User: The target is a glycosyl hydrolase family 32 N-terminal domain-containing protein from Candidatus Gallibacteroides avistercoris: MFKHGDWYYMFYIGFENVDLARIGVARSRDGITNWERFPANPIISPDKDQWDASACYKPFVIYDTKEKKWRLWYNGRNGSFEQIGLAIYNGEDLGFPK

The starting design is a 94-residue minibinder: SLLAELEASGGRTAILSIRAVKKGGKIILKKAMVHVNLDEKATLRRQLRLRKADKEGFDRFVAEVGDEENAELFAETRREFDAIIAYLERKLAQ

A model of the two together, with the target as the first chain:
């Protein structure tokens, strides 16, 4: 769970099956109740023929206040090969509807 | 910087892969450190080809989305592509 501005953000893993993990996000004003899921979840999905084609999981996030960017490190797996990736988004509220 | 991170790794174990995707009306850059043997010329040539193709795909993506809100991010990302390609070209020239 990560606090930024007036919101608490939770990055979580959703599975379509035992092997296919995707990353979603939700936010709450108090970090306890009334969690709002991002409408276009999952925010990070496997990309066909890429290093993360089989699964995206183990998110770790920061908001870079100097560069004004969200940075999310995650594991991407393609078959049996796993490596760490970085997703960058250029919006302070992570793109939630106002 | 990206180039500094590559040089700090000793240049033998990782190279950066970058691509952009659009999800839910939002533009997301995905980056990964690819573990490769950068001391092997065949591997260097393959990585150079792949990273140039990534840059070409990125340029097409930017042209198609036409997103001025992300113009600075795109310019920074192009500089990263150029740095990656320049690094691989220098390594191959050695």
């Amino acid at each position: 769970m990560f606090k930024h501005g007036d919101w608490y953000y939770m990055f979580y893993i959703g599975f379509e099956n035992v092997d296919l993990a995707r990353i979603g996000v939700a936010r709450s004003r108090d970090g306890i109740t009334n969690w709002e899921r991002f409408p276009a979840n999952p925010i990070i999905s496997p990309d066909k023929d890429q290093w993360d084609a089989s699964a995206c999981y183990k998110p770790f996030v920061i908001y870079d206040t100097k560069e004004k960017k969200w940075r999310l490190w995650y594991n991407g797996r393609n078959g049996s090969f796993e490596q760490i990736g970085l997703a960058i988004y250029n919006g302070e509220d992570l793109g939630f509807p106002k | 910087s990206l180039l500094a991170e590559l040089e700090a790794s000793g240049g033998r174990t990782a190279i950066l892969s970058i691509r952009a995707v659009k999800k839910g009306g939002k533009i997301i850059l995905k980056k990964a450190m690819v573990h490769v043997n950068l001391d092997e010329k065949a591997t260097l040539r393959r990585q150079l080809r792949l990273r140039k193709a990534d840059k070409e795909g990125f340029d097409r993506f930017v042209a198609e989305v036409g997103d001025e809100e992300n113009a600075e991010l795109f310019a920074e990302t192009r500089r990263e592509f150029d740095a990656i390609i320049a690094y691989l070209e220098r390594k191959l020239a050695q």

How does it sit?

Reply: Its second strand pairs with a target strand, through backbone hydrogen bonds from L29 and K31 to target I88 and L86. Binder I28 and A32 meet hydrophobic side chains, while K30 and E76 form salt bridges. Structures and binding effects here are model predictions, so experiments might show otherwise. Each mutant is built on and compared with the reference, the best design so far.

User: What happens to binding if we go with L73G?

Reply: L73, in the binder's third helix, rests against target K69 and N90. Predicted binding gets weaker. No reliable pose emerges; glycine may cost both packing and helix stability.

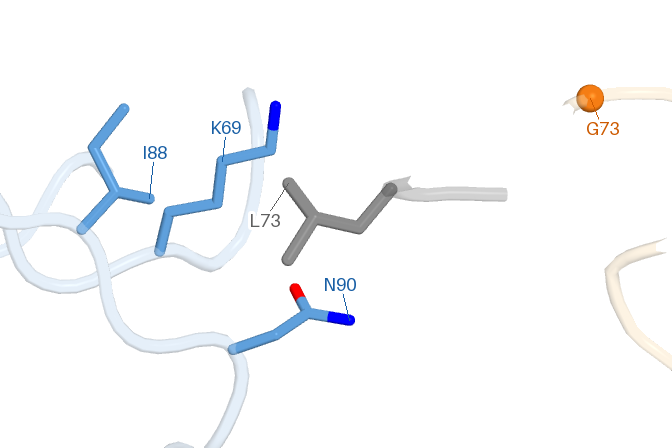
L73G overlaid on the reference pose near target K69, I88 and N90, with the old side chain gray, the new residue orange and target residues blue. These views use one predicted model apiece and draw its polar contacts as dashes; only those that persist from model to model count as bonds in the text.

User: Is L29W with A32I bad news for binding?

Reply: L29 pairs with target I88, and A32 touches target W51. Yes, predicted binding suffers. The binder's placement is uncertain; either larger side chain could crowd the paired strands.

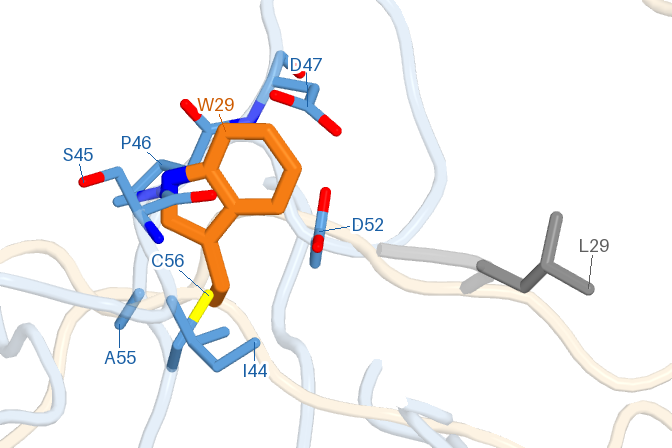
L29W overlaid on the reference pose, with target residues including I44, D47 and D52.

User: Is binding lower or higher after K30S?

Reply: K30 lies against target I44, hydrogen-bonds to the S45 backbone and forms salt bridges with D47 and D52. Predicted binding is much lower. There is no dependable pose, plausibly because serine lacks the reach and charge this acidic loop favors.

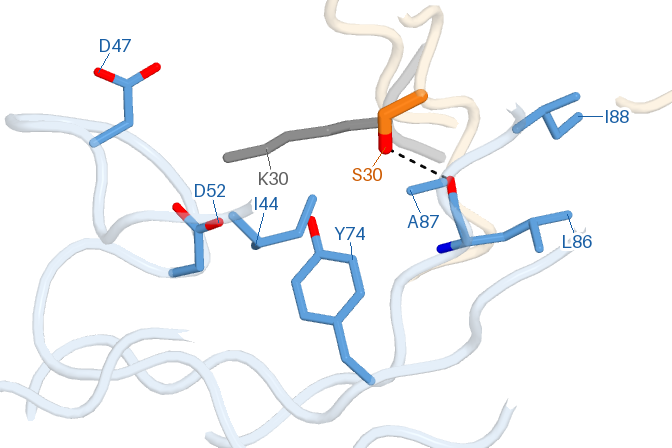
K30S, with target residues including I44, D47 and D52.

User: Does K26H with K30E weaken or strengthen binding?

Reply: K26 touches target Y89 and G95, while K30 bridges the two aspartates. The pair sharply weakens predicted binding, leaving the pose unresolved. Those aspartates probably repel glutamate, though K26H may contribute.

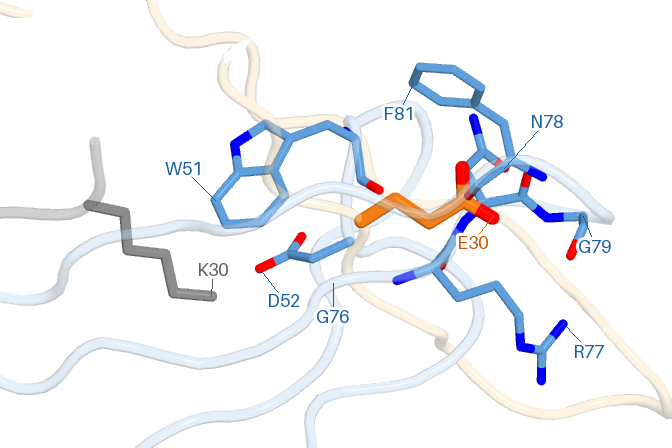
K30E overlaid on the reference pose, with target residues including W51, D52 and R77.

User: What happens with L29V and E40D?

Reply: L29 makes its backbone bond to target I88; E40, in a binder loop, has no lasting contact. Predicted binding improves greatly, making this the reference. V29 keeps the bond, D40 stays free, and binder K26 gains target I43 and L94. Valine's preference for strands may steady the pairing, but neither substitution is tested alone.

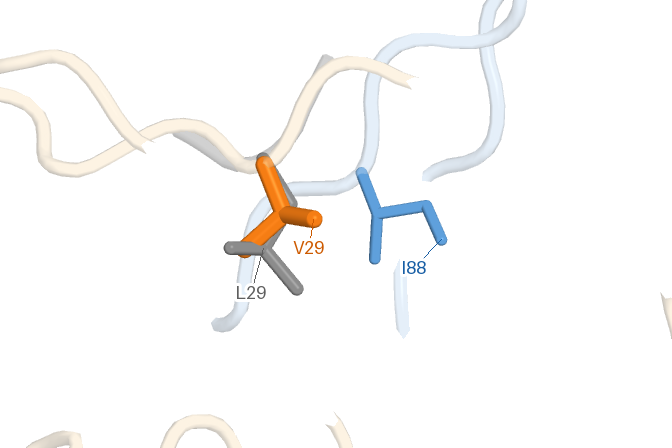
L29V beside target I88.

User: Is L73E bad news?

Reply: L73 now leans on target N90. Yes, predicted binding suffers badly, and no clear pose results. Together with the glycine mutant, this suggests that leucine's nonpolar bulk matters here.

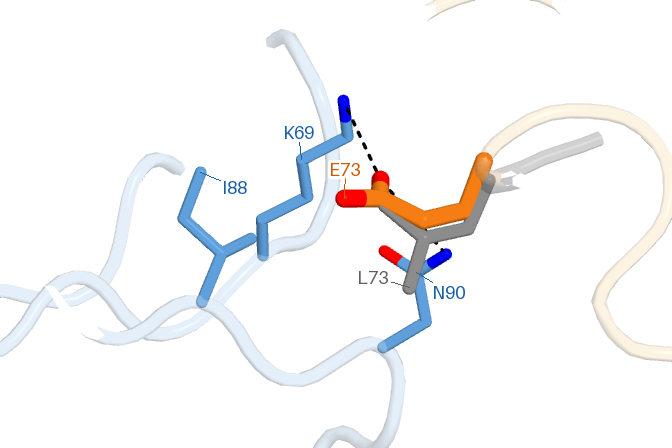
L73E near target K69, I88 and N90.

User: Is binding lower or higher after I28A?

Reply: I28, on the pairing strand, nestles against target I44 and A87. Computed binding is far lower. The binder cannot be placed reliably; alanine likely leaves a gap in this hydrophobic patch.

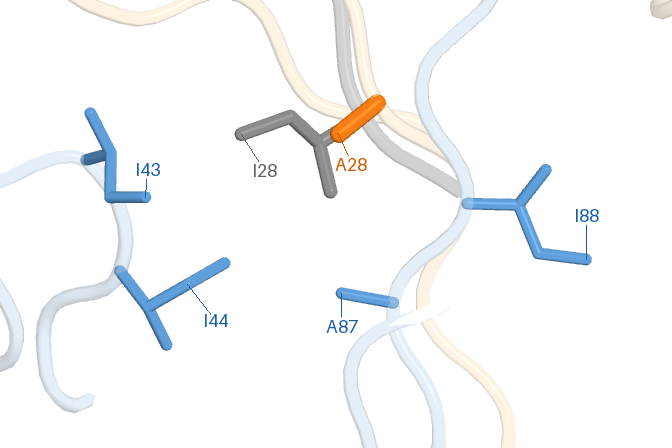
I28A with target I43, I44, A87 and I88.

User: Does L2M with I27N weaken or strengthen binding?

Reply: L2, in the first helix, grazes target L86, and I27 grazes target I88 and Y89. Predicted binding weakens greatly. M2 settles against L86 and binder L73 against I88, but N27 only brushes Y89, and binder R19 loses its packing and salt bridge with target D47. Asparagine may unsettle the strand, though the two effects cannot be separated.

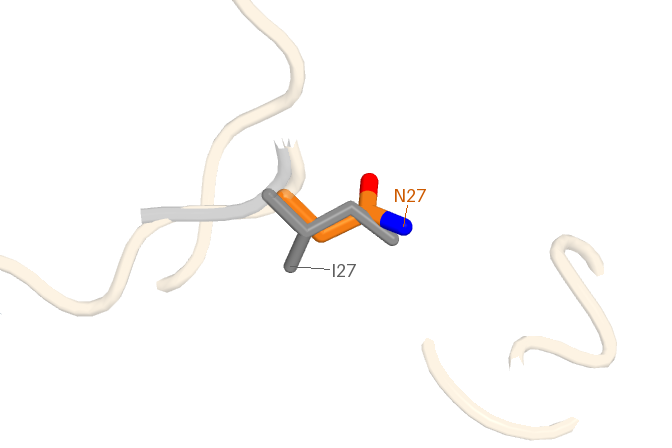
I27N, with no target residue near enough to draw.

User: What happens if we go with R19K and I27Y?

Reply: R19, on the first strand, forms salt bridges with target D47 and D52 and a hydrogen bond with Q50; I27 skims target I88 and Y89. Predicted binding gets much weaker, with no trustworthy pose. Lysine may not reproduce arginine's network, or tyrosine may fit poorly.

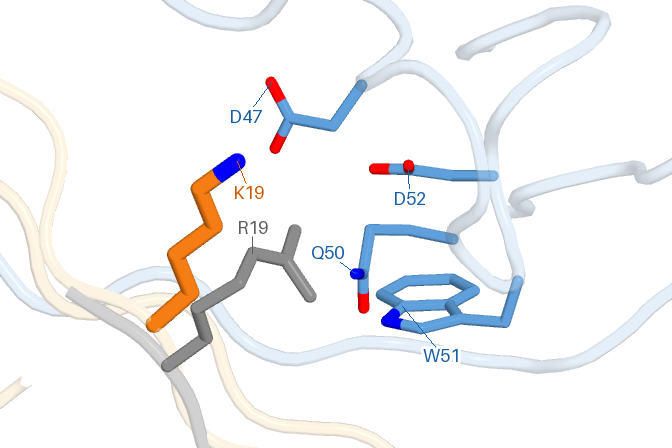
R19K with target D47, Q50, W51 and D52.

User: Is A32Y with L73Q bad news?

Reply: A32 sits against target W51, and L73 against target N90. Yes, modelled binding suffers heavily. Both contacts persist and Q73 adds a hydrogen bond to N90, so contacts don't explain the drop. Tyrosine's bulk or the loss of leucine could be responsible.

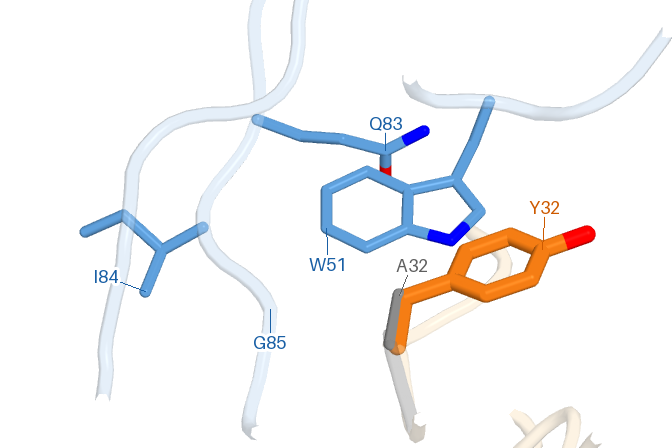
A32Y with target W51, Q83, I84 and G85.

User: Is binding lower or higher after K26I and L50K?

Reply: K26 lies among target F38, I43, Y89 and L94, hydrogen-bonding to the L94 backbone. L50, in the second helix, has no stable contact. Predicted binding is higher, and this becomes the reference. I26 keeps the packing without the bond, binder I28 gains target I43, and binder K23 hydrogen-bonds to target S45 and the P42 backbone. Isoleucine plausibly suits the hydrophobic pocket better, though L50K may also help.

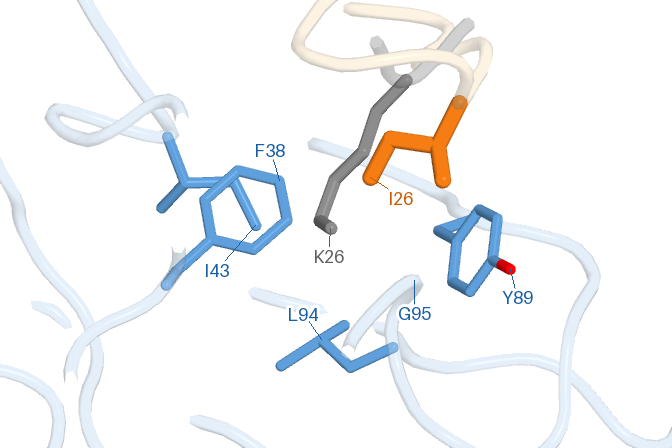
K26I among target F38, I43, Y89, L94 and G95.

User: Does I27V with A32D weaken or strengthen binding?

Reply: I27 lightly touches target I88 and Y89, and A32 meets target W51. Predicted binding weakens sharply. V27 keeps the light contacts, while D32 retains W51 and hydrogen-bonds to target Q83. Binder K31 gains target L86, but I28 loses target I43. Partly burying a charge beside tryptophan may be costly, although valine could share the blame.

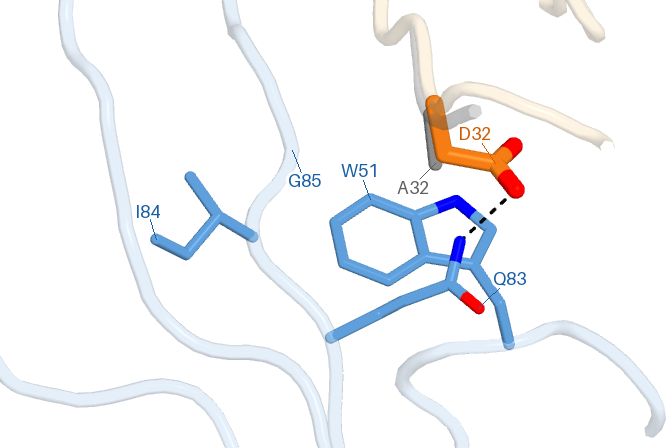
A32D with target W51, Q83, I84 and G85.

User: What happens with I28L and N70H?

Reply: I28 fits against target I43, I44 and A87; N70, in a loop, brushes target N90. Predicted binding gets much weaker. L28 makes only glancing contacts, H70 skims target Y89, and binder K23 loses its bond to target P42. With the alanine mutant, this suggests the patch favors isoleucine's shape, though N70H clouds the comparison.

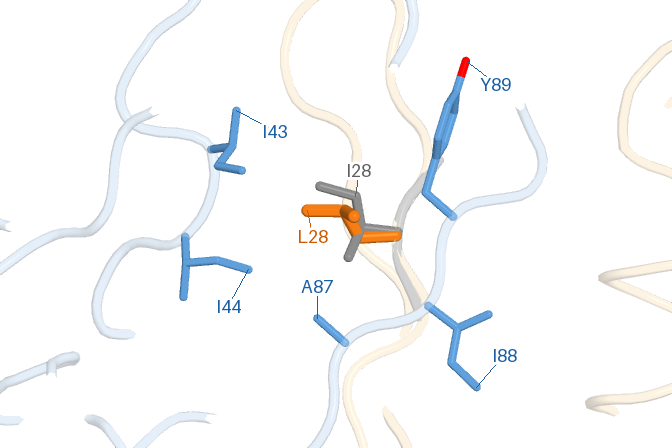
I28L with target residues including I43, I44 and A87.

User: Is I26L with K31Y bad news?

Reply: I26 occupies the hydrophobic pocket, while K31 pairs with target L86 and rests on I88. Yes, predicted binding suffers. Both new residues keep the same partners, so the contacts leave this unexplained.

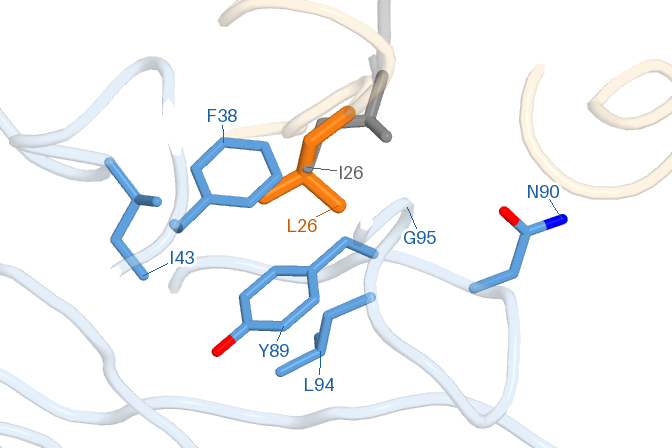
I26L with target residues including F38, I43, Y89 and L94.

User: Is binding lower or higher after K23E?

Reply: K23, on the first strand, touches target I43 and hydrogen-bonds to S45 and the P42 backbone. Computed binding is lower. E23 keeps I43 and S45 but loses P42, and binder I28 slips off I43. The likely reason is that glutamate cannot donate a hydrogen bond to a backbone carbonyl.

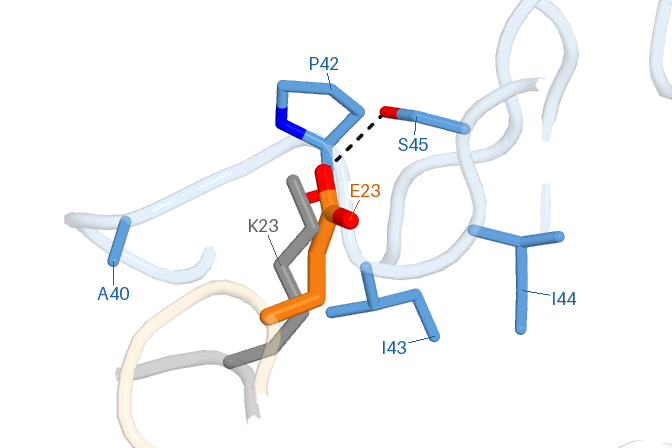
K23E with target residues including P42, I43 and S45.

User: Does S17A weaken or strengthen binding?

Reply: S17, also on the first strand, only just reaches target Q50 and W51. The substitution strengthens predicted binding, giving a new reference. Binder A17, R19 and K30 now all press against W51, and K50 hydrogen-bonds to the target's D49 backbone. R19 loses its salt bridge to target D47, and L73 its packing with target N90. Removing the hydroxyl probably lets the binder close around the tryptophan.

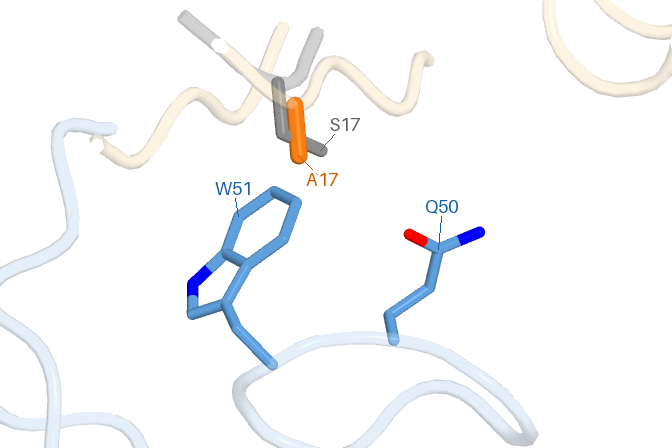
S17A beside target Q50 and W51.

User: Which design is best overall?

Reply: The one carrying S17A, K26I, L29V, E40D and L50K, which has a confidently modelled interface and is predicted to bind far better than the start: SLLAELEASGGRTAILAIRAVKKGGIIIVKKAMVHVNLDDKATLRRQLRKRKADKEGFDRFVAEVGDEENAELFAETRREFDAIIAYLERKLAQ

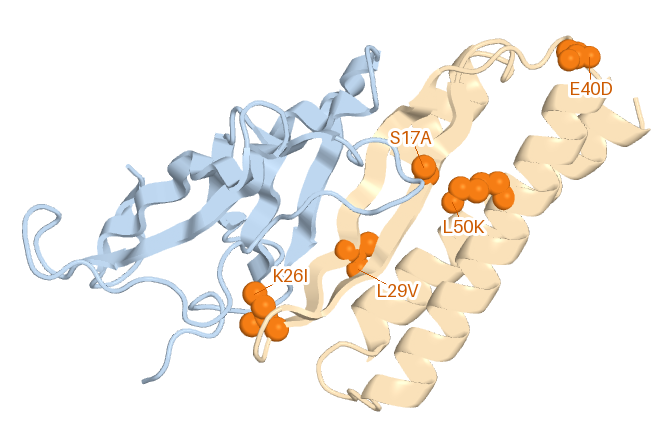
The final complex, with the target pale blue, the binder pale orange and side chains that differ from the start as orange spheres.

User: What does this target want from a binder?

Reply: The predictions favor a strand pairing with target I88 and L86 through binder positions 29 and 31, here valine and lysine. Beside it, they favor isoleucine at 26 for the target's F38, I43, Y89 and L94 pocket, and at 28 for I43, I44 and A87. Small nonpolar side chains at 17 and 32 suit target W51.

They also favor binder K30 against target D47 and D52, R19 along Q50 and W51, and a hydrogen-bond donor at 23 for the P42 backbone. Binder E76 pairs with target K69, though it is never varied.

They argue against shrinking I28 or K30, acid at 23, and replacing L73 with glycine or glutamate. Acid at 30, bulk or charge at 32, and replacing I27 also look unfavorable, but that evidence comes only from paired substitutions.